# Supplementary Note: Stepwise mutation of a nanobody against a cyanobacterial CIA30-domain protein

The target was the NADH:ubiquinone oxidoreductase intermediate-associated protein 30 domain-containing protein from Cyanophyceae, possibly one domain of it. All structures and binding outcomes described here were inferred by computation; none was observed in an experiment.

Target sequence: MIKKLVVAGIFLTLINSTEASAENSNFEDPKQALLTIEAPWVVKTDKTERPSVGSSEATFLEAGNTLQFQGELAAISGNEGLVGFAFIETPVFLDLTRYKYIEFYAKSQDPKVVYTLKIKDDQEEQSTGILTFEQEFVVGTEWTRVKLPVSHFQPKIRGKLANTFELHLSQVRSLSFQINRSNQEVGSPIPLEFALDISSKVYLTNQD

Starting nanobody sequence: EVQLVESGGGLVQAGGSLRLSCVASGIDGGFIFMAWYRQPPGNERDWVATIWDTNIEYADSVKGRFTVSRDNAKNTLYLQMNSLEPEDTATYYCWDHGSRIWGQGTLVTVSS

The two are predicted to dock like this:
Amino acid sequence: MIKKLVVAGIFLTLINSTEASAENSNFEDPKQALLTIEAPWVVKTDKTERPSVGSSEATFLEAGNTLQFQGELAAISGNEGLVGFAFIETPVFLDLTRYKYIEFYAKSQDPKVVYTLKIKDDQEEQSTGILTFEQEFVVGTEWTRVKLPVSHFQPKIRGKLANTFELHLSQVRSLSFQINRSNQEVGSPIPLEFALDISSKVYLTNQD
Amino acid sequence: EVQLVESGGGLVQAGGSLRLSCVASGIDGGFIFMAWYRQPPGNERDWVATIWDTNIEYADSVKGRFTVSRDNAKNTLYLQMNSLEPEDTATYYCWDHGSRIWGQGTLVTVSS
């Protein structure tokens, strides 16, 4: 019998970091549930993930009800797709099959900056963590409701569309808020400053 | 294949108005993520506004004067430009984020 094991090596800590779970909807409105996040958010950049070539910097602070994610992405020139990124990530153990939307509030220092909600499912073990499911969003400088259809997650491998893969909605294993230089207007040779505030409460909903 | 065609540019007096159109073809009919940019003569391309789904964000320099709207039946993005100033003189481009395709642009000249 195969045990419930996360991807060996890099994600073994998902088992050990206590299971993050969606809130039990049996005691709340079945059209809405608060996503329970018990594990800490970890900030990562191309510097932490690819230290030989990465130089982006980011900080993260959870202040009251706000996740404060900010930094500076290095300019990309000749290293497109390998550098120019930062994200905050938390392990989850989440079943999205009963919900149509993921909702949260956010505000941005710069309303032209594009951010990504990124998830991984149980397929990350086979893909060595490079298969992701992504949706992009923008927000203004005031708190903005972000409502993302669960059906719109696009499979990506190394930033490229990977349409042969489908999201396993019942087996979601990580949740990330990400920024990439490659998802912005192309051709900027200068570093990109960013600041994104995200409500610490993330909801799963069915309200159209 | 995605194609974007801008139109509606021209010469206008300061204080005047213009409405630009960006007709899109080949765009996925699900989610709309598009933007207006402009390039003043001899300068870099500047962001003007972004629409994603029903949310619209504007650059500070145009907020209150420019309005983005969309006709879903015609797959057309509009930029209504009011209270035009000479510094609004630029070639205006629409951008589709999903396909990462630019239109060819439409020139707006605002005379003082």

Residues were numbered sequentially along each chain. In the starting model, binder Phe33 (CDR1) lay against the target's Val114, Glu136 and Val138, and Trp52 (CDR2) covered Phe137, Val138, Val146 and Leu148. Thr50 touched Val138. Glu57 reached Pro111, Val139 and Gly140, and Arg100 (CDR3) paired with Glu136. Framework residues Trp47 (on Pro111 and Lys112), Tyr37 and Trp102 (both on Glu185) completed the interface. Each mutant below was built on the incumbent, the best design so far, and replaced it only by scoring above it.

## 1. R100D

The mutation R100D changed a CDR3 residue that formed a salt bridge with the target's Glu136 and hydrogen-bonded to Asn183 and the Ser182 backbone. The mutant was strongly disfavored by the calculation, and the incumbent stayed. No reliable contacts could be read for Asp100. Placing a negative charge near Glu136 probably replaced attraction with repulsion.

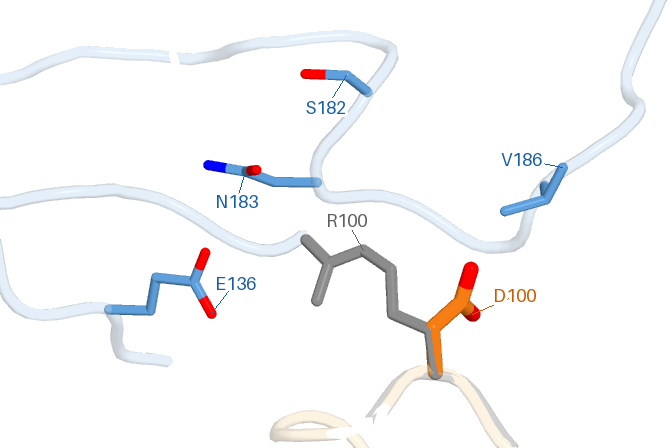
R100D, with the old side chain in gray, the new one in orange and the target's Glu136, Ser182, Asn183 and Val186 in blue; the mutant is laid onto the earlier design's pose. Throughout, dashed lines are the polar contacts of just the one model drawn; some don't hold up in repeat predictions, and the text doesn't count them.

## 2. W52H, T54E, H97Q

Trp52 covered the target's Phe137, Val138, Val146 and Leu148; Thr54 had no steady contact, and His97 only grazed Val114, Glu136 and Asn183. With all three mutations, the mutant scored far above the incumbent and took its place. His52 kept Phe137 and Val138, while Gln97 touched Val114 and hydrogen-bonded to Glu136. Elsewhere, Phe31 reached Pro149, and Asn55 hydrogen-bonded to the Arg145 backbone. Polar Gln97 plausibly suited charged Glu136, but the three contributions could not be separated.

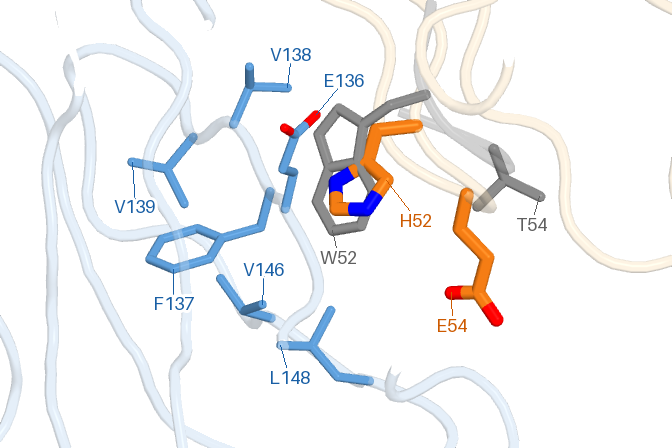
W52H and T54E, with target residues Glu136, Phe137, Val138, Val139, Val146 and Leu148.

## 3. F31I, E57L, Q97P

In the new incumbent, Phe31 touched the target's Pro149 and His152, Glu57 met Pro111 and Gly140 with a hydrogen bond to the Gly140 backbone, and Gln97 engaged Val114 and Glu136. By the model, the triple mutant was far less likely to bind, so it was dropped. Its contacts could not be read reliably. Leu57 and Pro97 both lacked the side-chain polarity behind the earlier hydrogen bonds, a possible but unisolated cause.

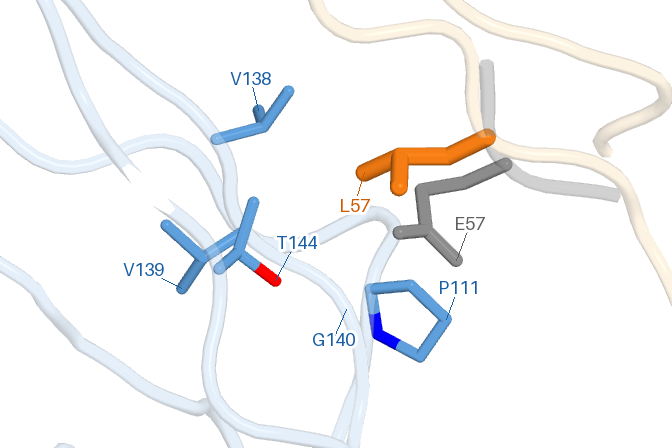
E57L, with target residues Pro111, Val138, Val139, Gly140 and Thr144.

## 4. R100K

This mutation kept the positive charge at position 100, where Arg100 paired with the target's Glu136 and hydrogen-bonded to Asn183. The mutant nevertheless scored far below the incumbent, which was retained. Lys100 preserved the salt bridge but only lay against Asn183, without the hydrogen bond. That loss may have contributed, though the contacts did not fully explain so large a drop.

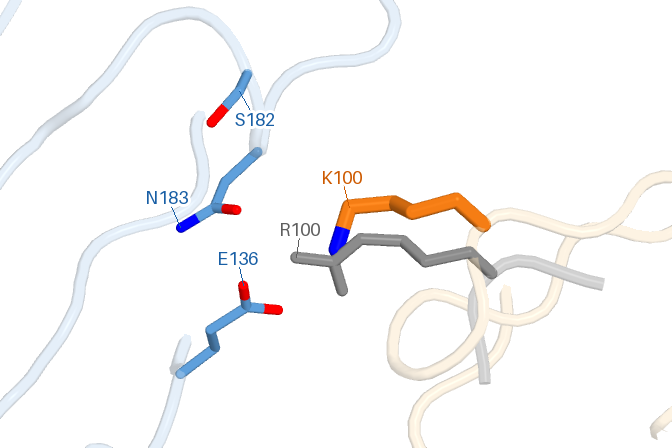
R100K, with target residues Glu136, Ser182 and Asn183.

## 5. N55G

Asn55, in CDR2, hydrogen-bonded through its side chain to the backbone of the target's Arg145. Its mutation to glycine was heavily disfavored by the calculation, leaving the incumbent in place. The modelled interface was too uncertain to give contacts for Gly55. Glycine has no side chain to make that hydrogen bond, which probably mattered.

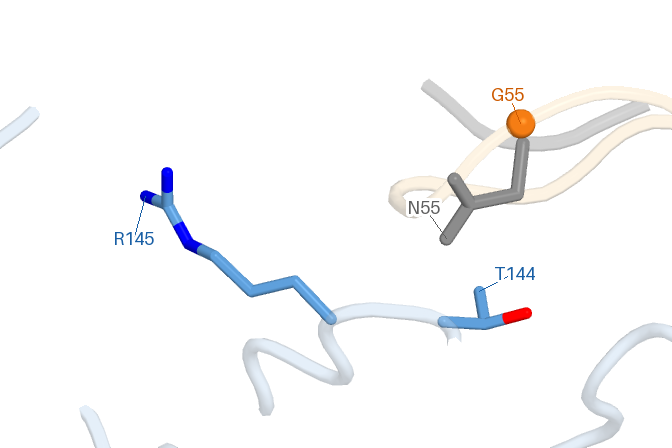
N55G laid onto the earlier design's pose, with target residues Thr144 and Arg145.

## 6. N55E, R100H

Two polar contacts were altered together: Asn55 with the target's Arg145 backbone, and Arg100 with Glu136 and Asn183. The mutant came out far less likely to bind, by the model, and the incumbent held. Neither new residue had a dependable set of contacts. Histidine is a shorter and usually weaker positive partner for Glu136 than arginine, but the pair left the blame unassigned.

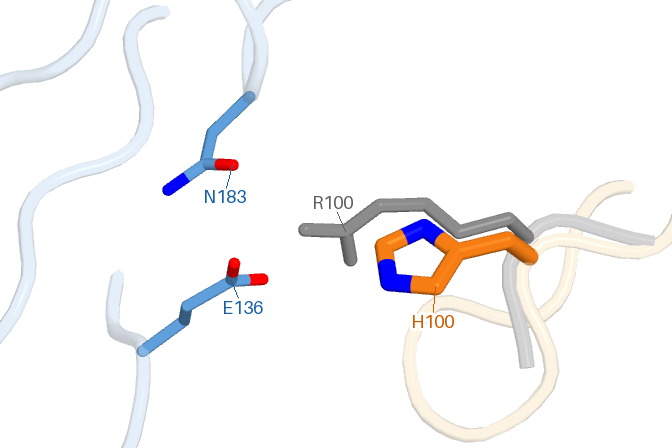
R100H laid onto the earlier design's pose, with target residues Glu136 and Asn183.

## 7. D53Y

Asp53 sat in CDR2 without a steady target contact. The mutation to tyrosine was favored by the calculation, and this mutant became the incumbent. Tyr53 lay against the target's Pro149 and His152 and hydrogen-bonded to His152. Phe31 gave up its contacts with those two residues, while His52 gained a hydrogen bond to the Glu136 backbone. A large aromatic side chain with a polar hydroxyl likely used this patch better than a small acid.

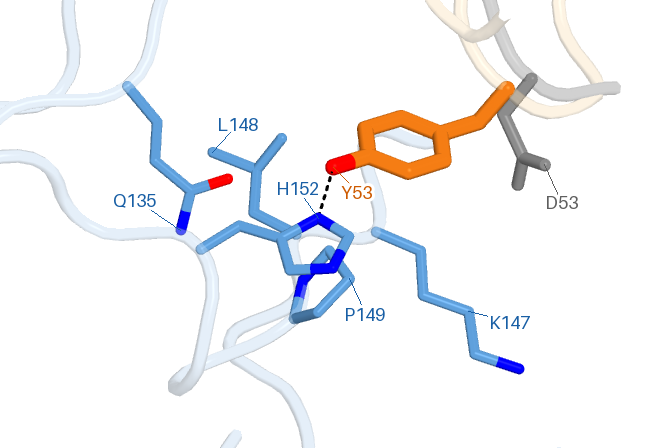
D53Y, with target residues Gln135, Lys147, Leu148, Pro149 and His152.

## 8. E57D, R100G

Glu57 touched the target's Pro111, Val139 and Gly140 and hydrogen-bonded to the Gly140 backbone; Arg100 held Glu136 and Asn183. The double mutant scored far below the incumbent and was not carried forward. No trustworthy contacts emerged at either position. Gly100 removed the charge facing Glu136, and Asp57 had a shorter reach, so either mutation could have contributed.

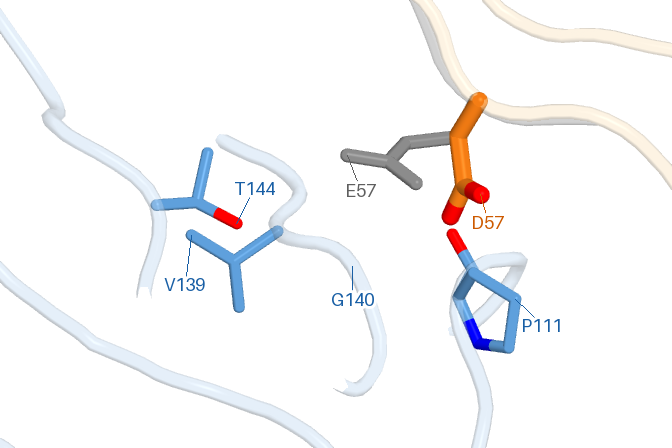
E57D laid onto the earlier design's pose, with target residues Pro111, Val139, Gly140 and Thr144.

## 9. F33G, E54T

Phe33 lay across the target's Val114, Glu136, Phe137 and Val138, whereas Glu54 had no steady contact. Together, F33G and E54T were strongly disfavored by the calculation, so the incumbent remained. The new contacts were unresolved. Losing the bulky ring over a largely oily patch was the likelier cause, although the pair did not prove it.

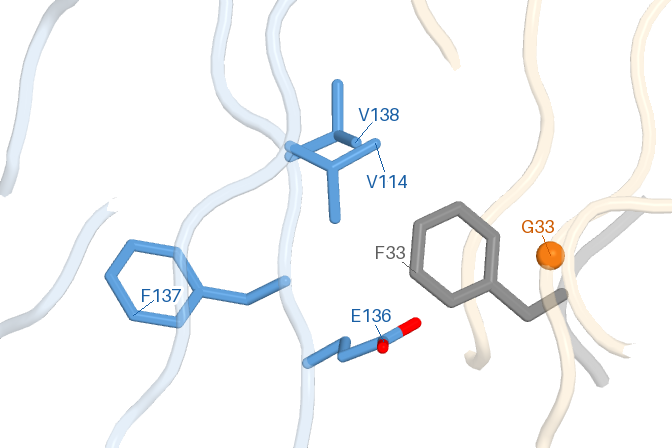
F33G, with target residues Val114, Glu136, Phe137 and Val138.

## 10. H52E, E54S

His52 touched the target's Phe137 and Val138 and hydrogen-bonded to the Glu136 backbone; Glu54 again had no steady contact. By the model, the double mutant was far less likely to bind, and it was set aside. Contacts at both positions were indeterminate. An added negative charge at position 52, close to Glu136, may have been unwelcome.

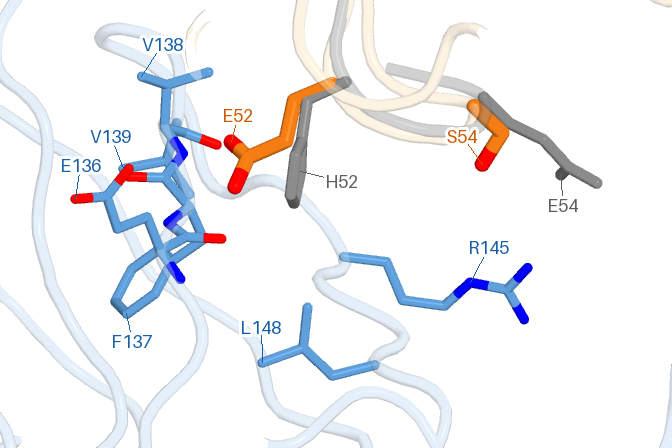
H52E and E54S laid onto the earlier design's pose, with target residues Glu136, Phe137, Val138, Val139, Arg145 and Leu148.

## 11. F33L, E57F

Phe33 covered the target's Val114, Glu136, Phe137 and Val138, while Glu57 touched Pro111, Val139 and Gly140 and hydrogen-bonded to the Gly140 backbone. The double mutant scored above the incumbent and replaced it. Leu33 lost only Val114. Phe57 gave up the hydrogen bond but spread over Pro111, Val138, Val139, Gly140 and Thr144. Its added oily surface may have compensated, though the two mutations were not separated.

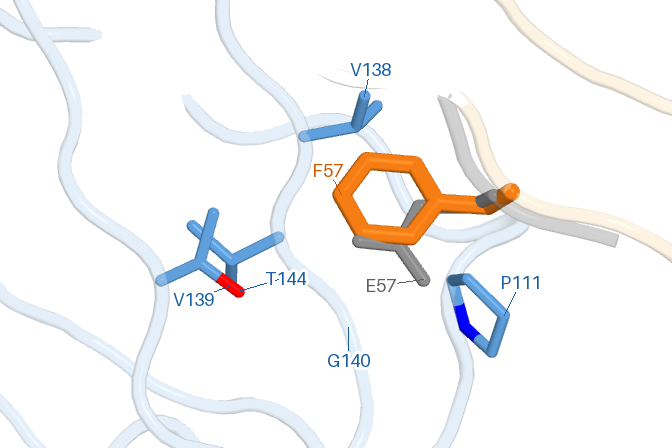
E57F, with target residues Pro111, Val138, Val139, Gly140 and Thr144.

## 12. L33F, F57N

Here position 33 returned to phenylalanine, and Phe57, which covered the target's Pro111, Val138, Val139, Gly140 and Thr144, became asparagine. The mutant scored below the incumbent, which stayed. Phe33 regained Val114, but Asn57 kept only Pro111. The smaller, polar Asn57 probably covered this oily patch poorly.

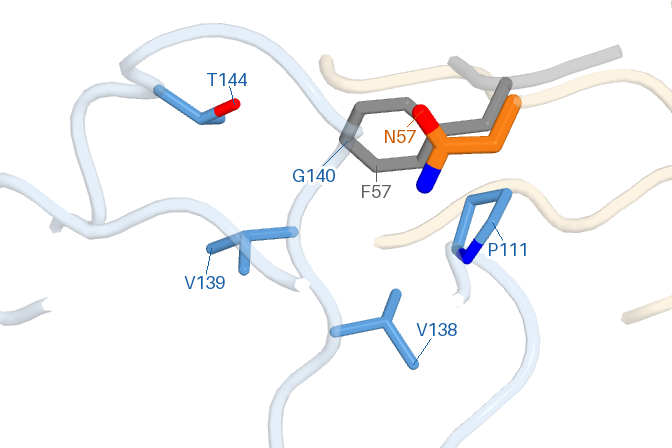
F57N, with target residues Pro111, Val138, Val139, Gly140 and Thr144.

## 13. L33R, H52F

Leu33 touched the target's Glu136, Phe137 and Val138; His52 met Phe137 and Val138 and hydrogen-bonded to the Glu136 backbone. The double mutant was heavily disfavored by the calculation and went no further. Arg33 made only slight contact with Glu136. Phe52 added Leu148 but lost the hydrogen bond, and Gln97 no longer lay against Val114 or Glu136. Charged Arg33 probably suited the oily surroundings badly, with Phe52 a possible contributor.

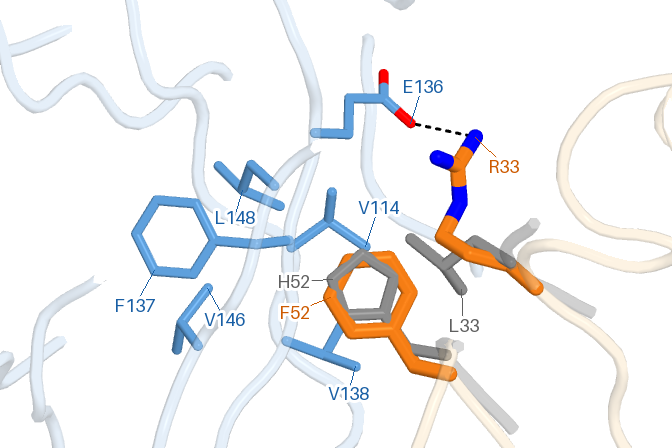
H52F and L33R, with target residues Val114, Glu136, Phe137, Val138, Val146 and Leu148.

## 14. H52E

This mutant carried H52E alone, replacing the histidine that touched the target's Phe137 and Val138 and hydrogen-bonded to the Glu136 backbone. It scored far below the incumbent, which was kept. Glu52 shifted its hydrogen bond to the Val138 backbone and lost Phe137, while Tyr53 lost His152. Negative charge near Glu136 was again a plausible problem.

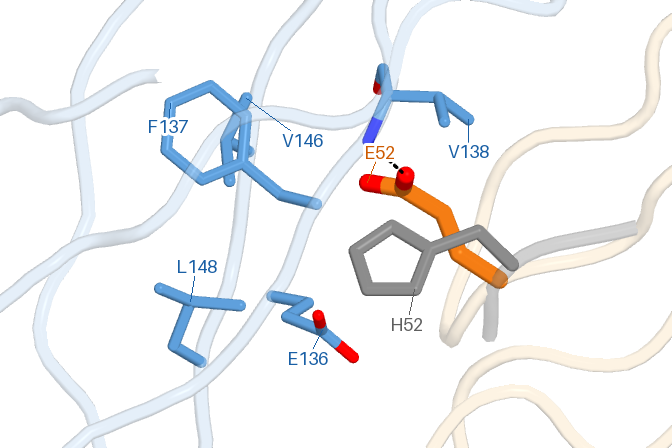
H52E, with target residues Glu136, Phe137, Val138, Val146 and Leu148.

## 15. Q97I, R100K

Gln97 touched the target's Val114 and Glu136, with hydrogen bonds to Glu136 and the Asn183 backbone; Arg100 paired with Glu136 and hydrogen-bonded to Asn183. The calculation placed this mutant about level with the incumbent, which was retained. Ile97 kept only Val114, and Lys100 hydrogen-bonded to the Ser182 backbone. Binder Arg45 gained a salt bridge with Glu185, perhaps offsetting some losses, but the contacts did not settle why the result was neutral.

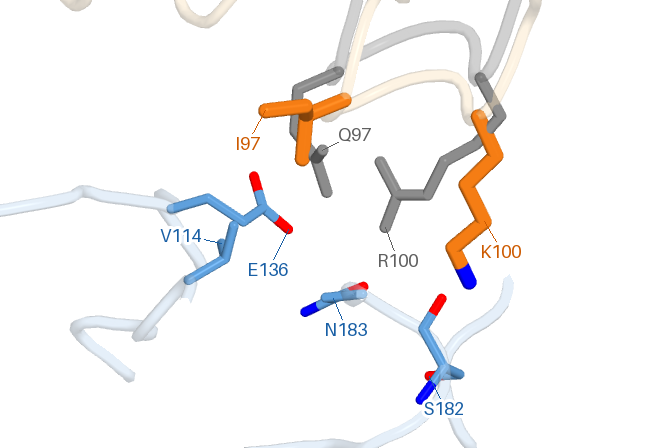
Q97I and R100K, with target residues Val114, Glu136, Ser182 and Asn183.

## 16. Q97G

Q97G removed the side chain that touched the target's Val114 and Glu136 and hydrogen-bonded to Glu136 and the Asn183 backbone. The mutant was less likely to bind, by the model, and the incumbent stood. Gly97 made only marginal contact with Glu136, and Leu33 moved from Glu136 and Phe137 to Val114. Without a side chain, glycine could not replace the lost polar contacts, a likely reason for the drop.

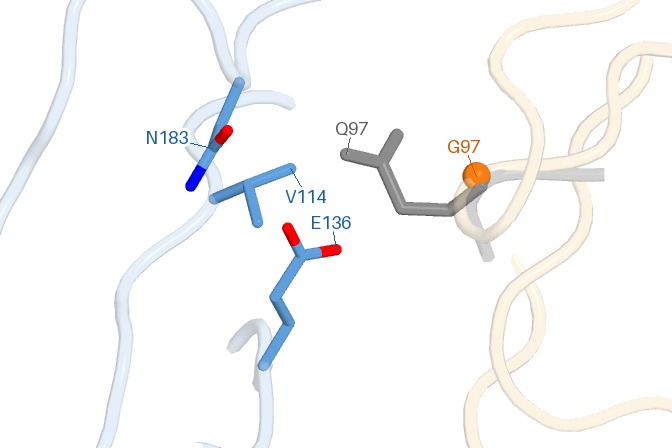
Q97G, with target residues Val114, Glu136 and Asn183.

## 17. Y53R, F57Y

Tyr53 touched the target's Leu148, Pro149 and His152, with a hydrogen bond to His152; Phe57 covered Pro111, Val138, Val139, Gly140 and Thr144. This double mutant was disfavored by the calculation, and the incumbent was unchanged. Arg53 hydrogen-bonded to Gln135 and His152 but lost Leu148. Tyr57 lost Thr144, and Asn55 lost both Thr144 and the Arg145 backbone. Swapping aromatic Tyr53 for a charged residue may have hurt, but the pair obscured its share.

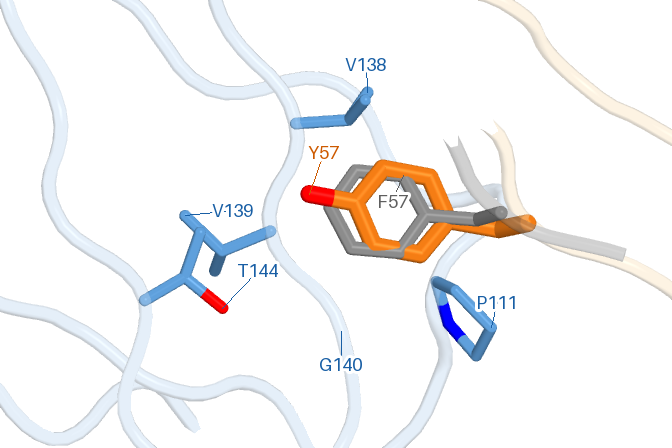
F57Y, with target residues Pro111, Val138, Val139, Gly140 and Thr144.

## 18. N55Y, F57L, R100F

Asn55 touched the target's Thr144 and hydrogen-bonded to the Arg145 backbone, Phe57 covered the Pro111–Thr144 patch, and Arg100 held Glu136 and Asn183. The triple mutant scored far below the incumbent and was rejected. Tyr55 hydrogen-bonded to Thr144 and the Gly140 backbone, Leu57 lost Thr144, and Phe100 lay against Ser182 and Asn183. Phe100 could not form a salt bridge with Glu136, a probable but unisolated cost.

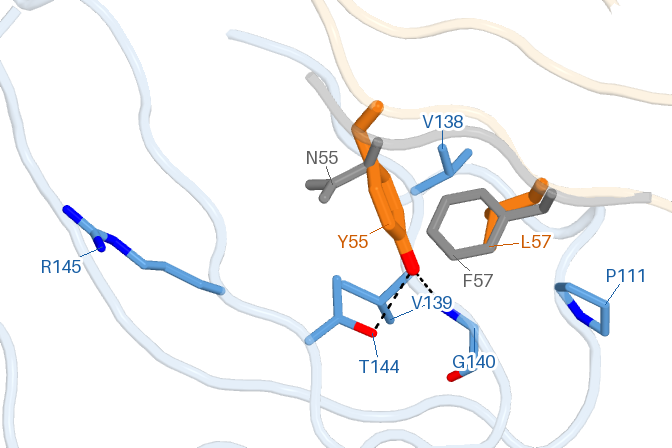
F57L and N55Y, with target residues Pro111, Val138, Val139, Gly140, Thr144 and Arg145.

## Final design and lessons

The best design overall was the F33L, E57F mutant, which also carried W52H, D53Y, T54E and H97Q. It scored far above the starting design, with a confidently modelled interface.

Final nanobody sequence: EVQLVESGGGLVQAGGSLRLSCVASGIDGGFILMAWYRQPPGNERDWVATIHYENIFYADSVKGRFTVSRDNAKNTLYLQMNSLEPEDTATYYCWDQGSRIWGQGTLVTVSS

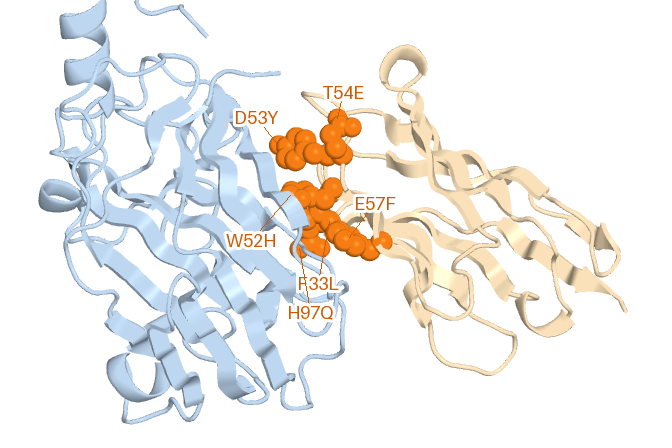
The whole final complex, with the target in pale blue, the binder in pale orange and the side chains that differ from the start as orange spheres.

The predictions favored an oily side chain at position 33 against the target's Phe137 and Val138: Phe and Leu both appeared in successful designs, while Gly and Arg appeared only in losing pairs. At position 52 they favored His and clearly opposed Glu, which failed even alone. Tyr53 was supported by a single mutation, as an aromatic residue with a polar group beside Pro149 and His152. Asn55 was best left alone, since Gly55 by itself was costly.

At position 57, broad, oily Phe suited the patch from Pro111 to Thr144, although it arrived together with Leu33. Gln97 offered polar contacts to Glu136 and Asn183, and its loss to glycine was unfavorable. Arg100 was the safest choice opposite Glu136. Asp failed there alone, and Lys fell far short in one background yet came out level in another, alongside Ile97. Position 54 never made a steady contact, and its effect remained unresolved.

Overall, the predictions favored oily contact over Val138 and its neighbors, flanked by polar groups and a positive charge facing Glu136. They advised against adding negative charge near Glu136 or stripping side chains from contact positions.